A leucine exposed on a helix, next to the open edge of a β-strand, marked this site on bacterial RidA, an enamine deaminase of the YjgF/YER057c/UK114 family.

Target sequence: MELTRQMIASGAPLEEKVGYSRAVRVGPFVYVGGTTATDSEGNVACPGDAYGQAKNIFEKIGDALELAGSRYSDVVRVRTYITDISKAGDCIRAYSEYFKKIKPITTMCEIKGLFRPEQIVEIEVDAVIGSST

Starting minibinder, 86 residues: MSYGPMMAYPPNVSAERAFAIAREVASLFAEAGDDAERFAELFRERFGVEPEVSAEVVRVGPYRRRLKADFRLGDGDFTILVLAER

The predicted pose of the binder on its target:
């Protein structure tokens, strides 16, 4: 039994320099790495706006899933890391717009900080191709 | 620091080679604009293979178009996704 591997890159310059991928697919399994809200110029999008950042992130996750041959309805797990838990409601509102019907398992926790101080939220997902209902 | 296009590429291809290919494809999209026949023509001249090309208008977020090329080279399958302004 042999699984194929496919690499997905986001075009972010640090991916090449540090040696990491946006997502990796192994057979039916898709792992989308921690994603933060950045704009096309590498600046933090939607500063101060946890809802806007989460929406930006879920759109990028959707693009990574598509490149891996997957989709939102294949997502089985979402992990959310937030720097200010008082903004969790805004993040949850964005989350629900994508996942209310899909109902993956989900975790949200507060963390001390992210790579850039303007980043409020970072999200990663796991998906299984063929698992949609 | 600017971001390159999004891409899926084979595991045996270096990140450096994959990024170089993706930048070339992005430049072909920039040259061809919305003209899929023009893009395919430029792509065949550059890579010697036929691409599968799609374009989609995106109304959410800062991007206006998603331009996508799927193709196979000797080292495997590539998908390049460019998010472009109007």
């Amino acid at each position: 039994m042999e699984l194929t591997r496919q690499m997905i890159a986001s075009g972010a310059p640090l991916e090449e320099k540090v040696g990491y991928s946006r997502a990796v697919r192994v057979g039916p399994f898709v792992y989308v790495g921690g994603t933060t809200a950045t704009d096309s110029e590498g600046n933090v999008a939607c500063p101060g706006d946890a809802y806007g950042q989460a929406k930006n992130i879920f759109e990028k996750i959707g693009d990574a899933l598509e490149l891996a041959g997957s989709r939102y309805s294949d997502v089985v797990r979402v992990r959310t890391y937030i720097t200010d838990i008082s903004k969790a409601g805004d993040c949850i509102r964005a989350y629900s717009e994508y996942f209310k019907k899909i109902k993956p398992i989900t975790t949200m926790c507060e963390i001390k900080g992210l790579f850039r101080p303007e980043q409020i939220v970072e999200i990663e997902v796991d998906a299984v191709i063929g698992s949609s209902t | 620091m600017s971001y390159g296009p999004m891409m899926a590429y084979p595991p045996n291809v270096s990140a450096e080679r994959a990024f170089a290919i993706a930048r070339e494809v992005a430049s072909l999209f920039a040259e061809a604009g919305d003209d899929a026949e023009r893009f395919a023509e430029l792509f065949r001249e550059r890579f010697g293979v036929e691409p599968e090309v799609s374009a989609e208008v995106v109304r959410v977020g800062p991007y206006r178009r998603r331009l996508k090329a799927d193709f196979r080279l000797g080292d495997g399958d590539f998908t390049i996704l460019v998010l472009a302004e109007r």

All structures and outcomes here were computed predictions, not measurements.

That leucine was target L67, and binder M6, A8, T79 and L81 gathered around it. The binder's first strand paired with the target's edge, its M7 and Y9 making backbone hydrogen bonds to target A9 and M7, respectively. Binder R66 formed salt bridges with target D63 and E66, and binder K68 with E66. Each trial was compared with the template, meaning the best design so far.

Trial 1 made the swap M6F, which came out behind in the prediction. In the binder's first strand, methionine had rested against target I8, S10, D63, A64 and L67. With phenylalanine, the binder could not be placed reliably, perhaps because a rigid ring could not follow the surface as a flexible chain did.

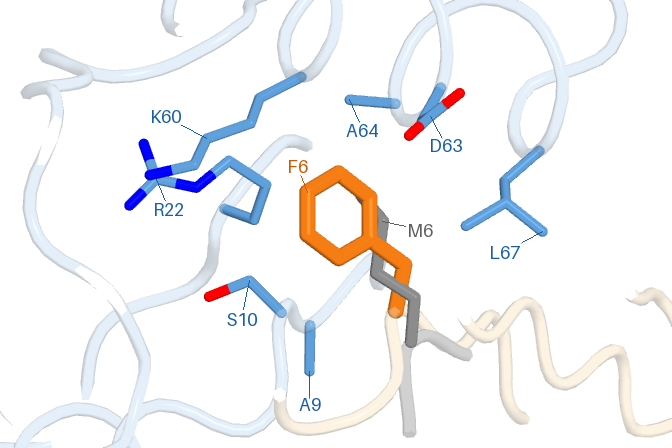
M6F near target S10, D63, A64 and L67, with the old side chain gray, the new one orange and target residues blue. Throughout, dashed lines are the polar contacts of just the one model drawn; a bond that most other predictions lack is treated as absent in the text.

Trial 2, S2W/Y3F/A8G, also finished behind in the prediction. Binder loop residues S2 and Y3 had only grazed the target around S40, while A8 had met target Q6 and L67. The variant's docking was uncertain. Glycine may have loosened the strand, but its effect could not be separated from the loop swaps.

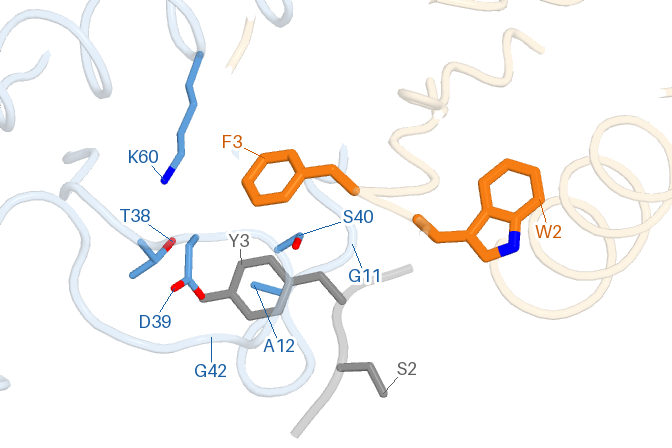
Y3F and S2W, overlaid on the earlier design's pose, near target T38, D39 and S40.

In trial 3, the prediction put M1L/M6Y behind the template. Binder M1 had merely brushed target P13, E41 and G42, and again no dependable arrangement emerged. The resemblance to M6F suggested that a ring at position 6 was the problem, though M1L could have contributed.

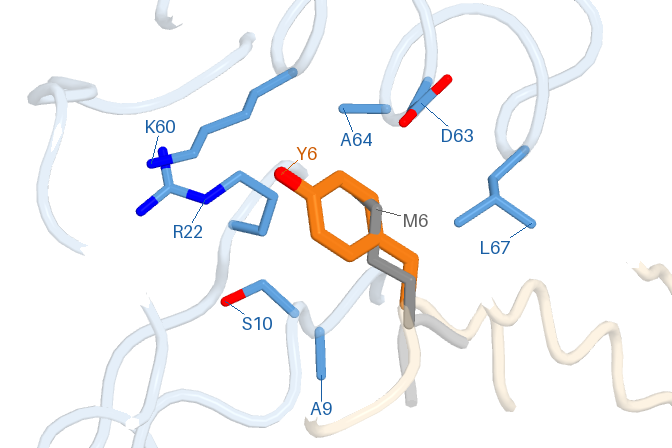
M6Y beside target S10, R22, D63 and L67.

Trial 4 introduced M7I/L83H and came out ahead in the prediction. Binder I7 kept the backbone bond to target A9, and H83, on the fourth strand, skimmed target D63 as leucine had. Elsewhere, binder Y3 gained contact with target K60, and binder P11 with target M7. Isoleucine's preference for strands may have steadied the pairing, although neither swap was tested alone. Both entered the template.

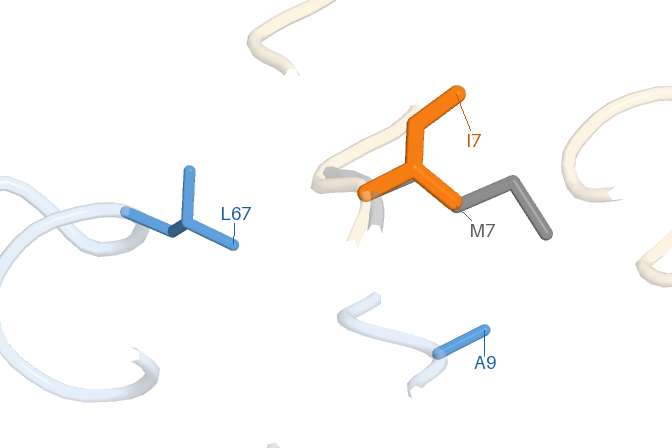
M7I with target A9 and L67.

With A8L/K68R, trial 5 fell behind in the prediction. Leucine added target I8 to alanine's partners, while arginine kept the salt bridge to target E66 but lost lysine's packing there. Binder P11 also lost contact with target R5 and M7, so extra bulk at position 8 may have displaced the end of the strand.

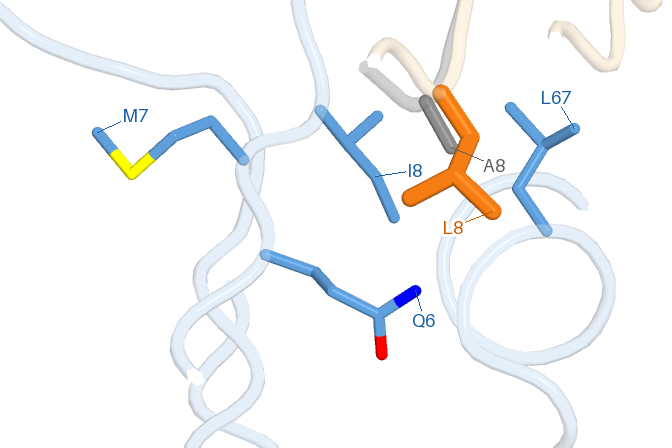
A8L among target Q6, M7, I8 and L67.

Trial 6 paired A8Y/A15H and came out behind in the prediction. Tyrosine hydrogen-bonded to target Q6 and extended to target I8 and A68. Histidine, in the binder's first helix, made only glancing contact with target E15, Y20 and S21. Binder P11 again parted from target M7, a hint that local gains had a cost further along the chain.

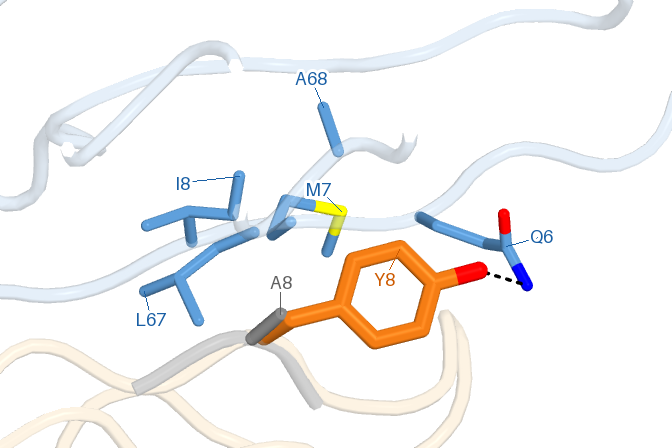
A8Y beside target Q6, I8, L67 and A68.

The swaps of trial 7, I7W/A8I/R66M, trailed the template in the prediction. Tryptophan added packing against target A9 and S10, but binder position 8 lost target L67, and methionine exchanged the salt bridges to target D63 and E66 for simple contact with D63. Binder V60 and Y63 found new partners as P11 lost its own. Removing a positive charge beside an acidic patch was one plausible cause among several.

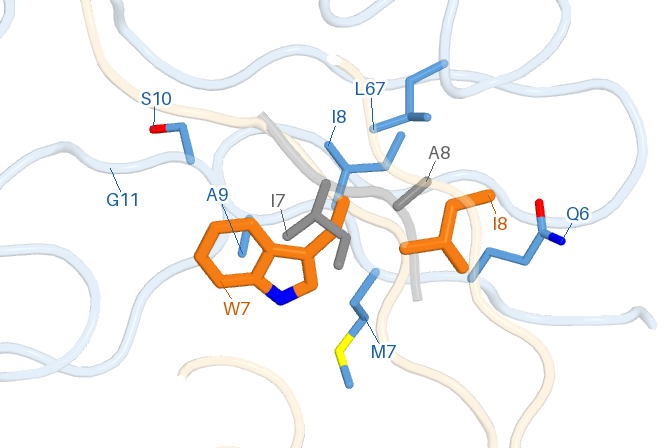
I7W and A8I along target Q6 through G11, with L67.

Trial 8 tested I7L alone, and it came out behind in the prediction. The backbone bond to target A9 survived, but binder P11 no longer lay against target M7. Because leucine and isoleucine are isomers, the result pointed to shape: branching next to the backbone probably suited this strand better.

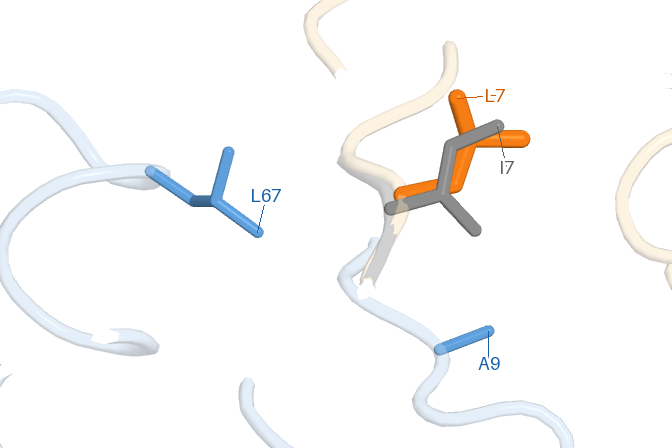
I7L with target A9 and L67.

P11A, in trial 9, came out about level in the prediction. In the loop after the first strand, alanine kept proline's contacts with target R5 and M7 and added a backbone hydrogen bond to R5. Binder A8 also reached target I8. These additions brought no clear predicted benefit, and the template stayed unchanged.

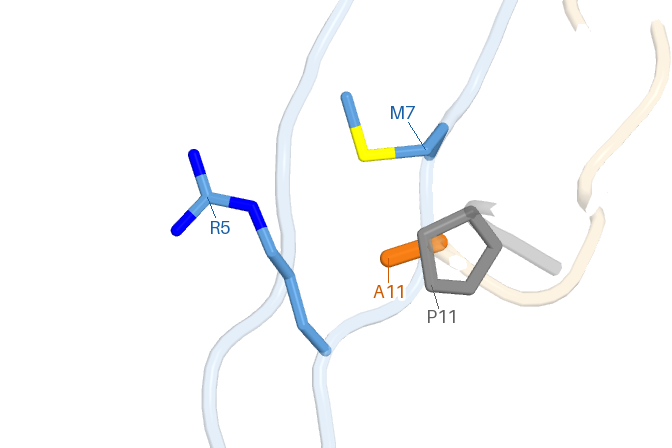
P11A next to target R5 and M7.

Trial 10 combined M6R/I7L and landed far behind in the prediction. Binder M6 had nestled among target I8, S10, R22, D63, A64 and L67, and the variant had no trustworthy placement. A charge in that partly nonpolar hollow probably compounded the cost already seen for I7L.

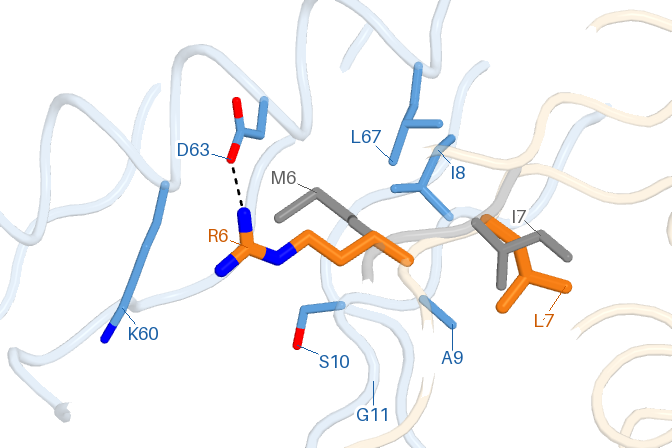
M6R and I7L near target I8, A9, S10, D63 and L67.

Trial 11, M6R/I7L/A69V, came out behind in the prediction. Arginine formed a salt bridge with target D63 and touched S10, but gave up target I8, R22, A64 and L67. Binder Y3 shifted from target K60 to G11 and A12. Position 69, on the binder's third strand, had no lasting target contact before or after, so its contacts did not explain why the setback was smaller than in trial 10.

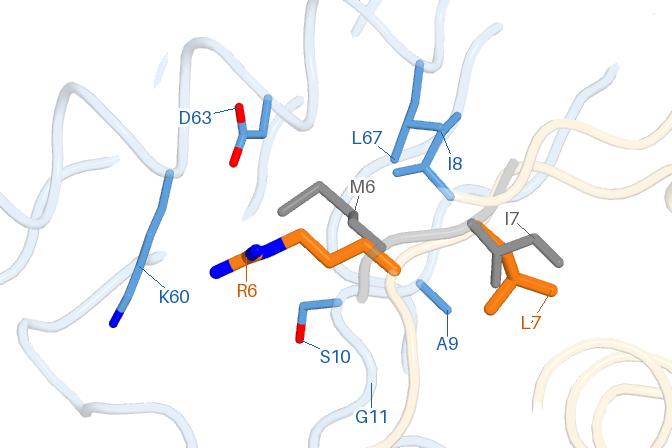
M6R and I7L beside target A9, S10, K60 and D63.

In trial 12, L81I moved ahead in the prediction. On the fourth strand, isoleucine retained target D63 and L67 and also reached E66, while binder H83 gained a hydrogen bond to D63. A closer fit to the target helix apparently outweighed the loss of binder P11's packing against target R5 and M7. The swap joined the template.

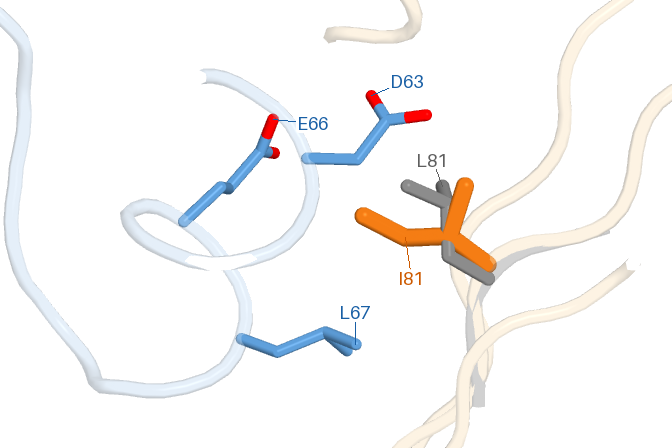
L81I against target D63, E66 and L67.

Trial 13 made the swaps P11A/F19N/I80V, and the prediction placed them ahead. Binder A11 restored packing against target R5 and M7. In the first helix, F19 had leaned on target S10 and G11, whereas asparagine hydrogen-bonded to the backbone of G11 and to target E16, chemistry that seemed to suit this polar surface. Binder position 80 still only grazed target L67. Binder Y3 gained a hydrogen bond to target D63, and binder E16 no longer sat close to the like charge of target E16. No single swap could take the credit, and all were carried forward.

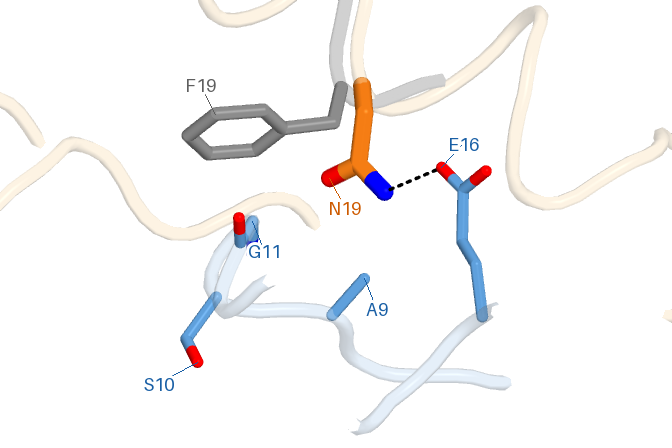
F19N near target A9, S10, G11 and E16.

Trial 14, E85R, finished roughly even with the template in the prediction. Neither side chain at this binder loop position made sustained contact with the target, which probably explained why reversing the charge mattered so little. The swap was not kept.

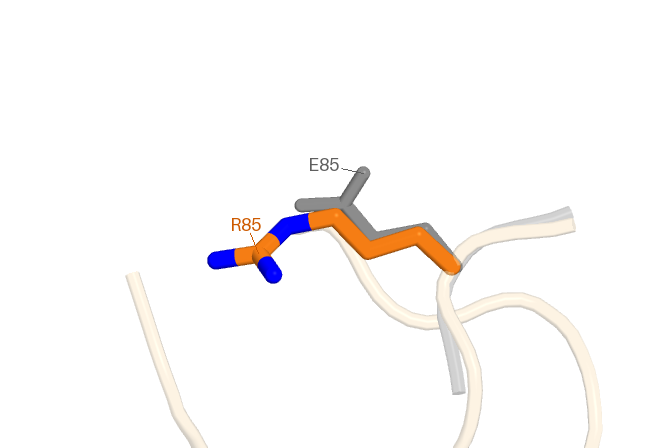
E85R, with no target residue close enough to be drawn.

M1I/Y3I/K68T put trial 15 behind in the prediction. Binder M1 had touched target N56, and Y3 had lain against target K60 while bonding to D63; neither isoleucine held a steady contact. Threonine, short and neutral, lost lysine's salt bridge to target E66. Any of these losses could have mattered.

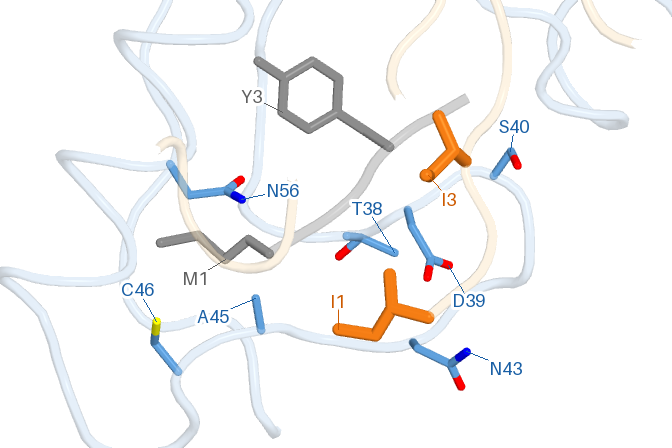
Y3I and M1I near target T38, D39, S40 and N56.

Trial 16 brought in M6R/I7L/I81R and came out behind in the prediction. Both arginines formed salt bridges with target D63, and R81 with E66 as well. However, position 6 kept only target S10 among its packing partners, and binder Y3 left target K60 and D63. New charge pairs apparently could not make up for the lost fit.

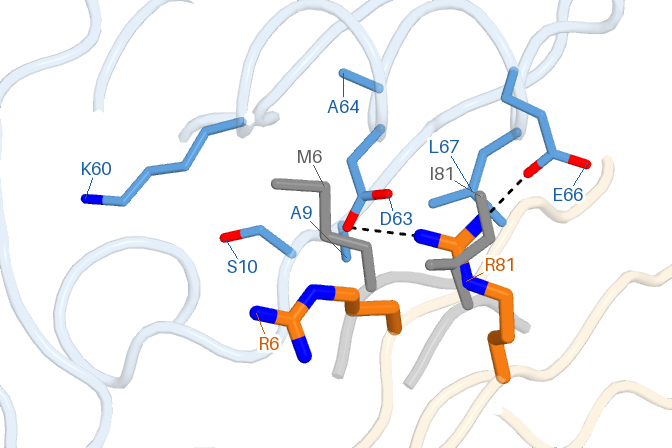
M6R and I81R beside target S10, D63, E66 and L67.

In trial 17, A8F came out far behind in the prediction. The ring kept alanine's partners, target Q6 and L67, and added target I8, R25 and A68, while binder V60 lost target E59 and binder Y63 met target S40. The contacts alone did not explain so large a drop. Crowding between the two proteins was a reasonable inference, consistent with the other large residues tried here.

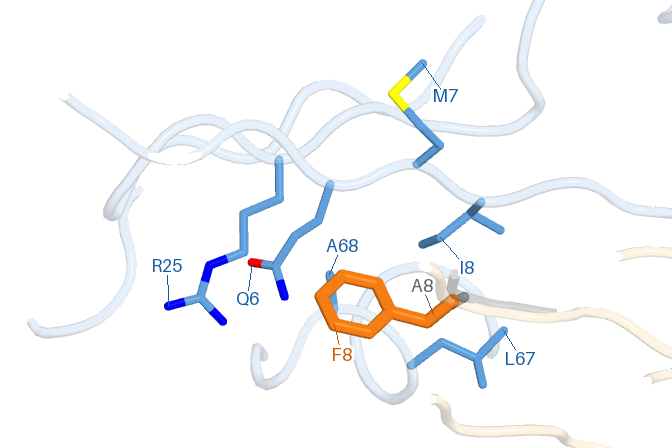
A8F among target Q6, I8, R25, L67 and A68.

Trial 18, I7M/I81Y, ended behind in the prediction. Methionine kept the backbone bond to target A9 and added packing there. Tyrosine stayed on target L67 and hydrogen-bonded to E66, but lost isoleucine's packing against D63 and E66. Binder Y3 again left target K60 and D63. Each swap removed a β-branched strand residue, and either may have been costly.

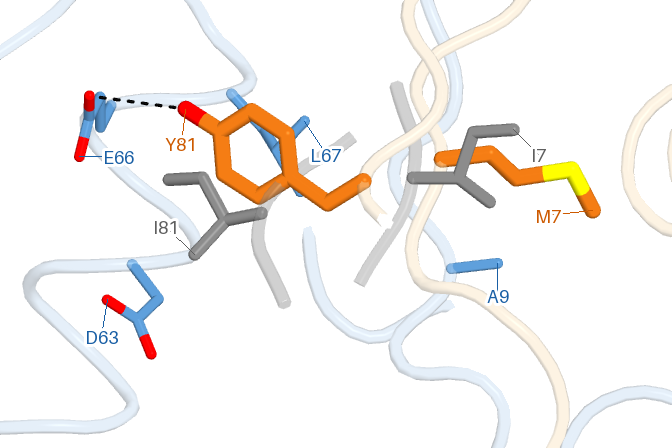
I7M and I81Y with target A9, D63, E66 and L67.

The best design was therefore that of trial 13, carrying M7I/P11A/F19N/I80V/L81I/L83H. It came out far ahead of the start in the prediction, with a confidently modelled interface.

Final sequence: MSYGPMIAYPANVSAERANAIAREVASLFAEAGDDAERFAELFRERFGVEPEVSAEVVRVGPYRRRLKADFRLGDGDFTVIVHAER

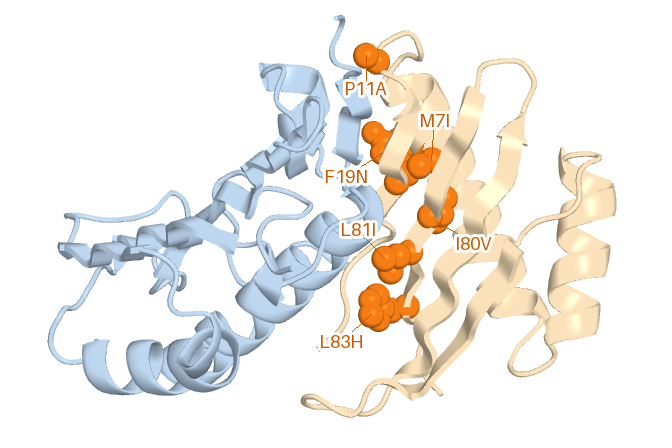
The whole final complex, with the target pale blue, the binder pale orange and side chains that differ from the start as orange spheres.

Against this target, the predictions favored a binder strand paired through positions 7 and 9 with target A9 and M7, alongside closely fitted nonpolar side chains around target L67. On the binder, that meant flexible methionine at 6, small alanine at 8, and β-branched isoleucine at 7 and 81. Around this core, the favored design met target D63 and E66 with positive R66 and K68 and hydrogen-bonding Y3 and H83, and met target G11 and E16 with polar N19, although those positions were only changed in combinations. The predictions argued against rings or arginine at 6, leucine at 7 and bulk at 8, and less directly against glycine at 8, arginine or tyrosine at 81, and removal of the existing salt bridges. They favored side chains that fitted the available space over those that simply touched more of the target.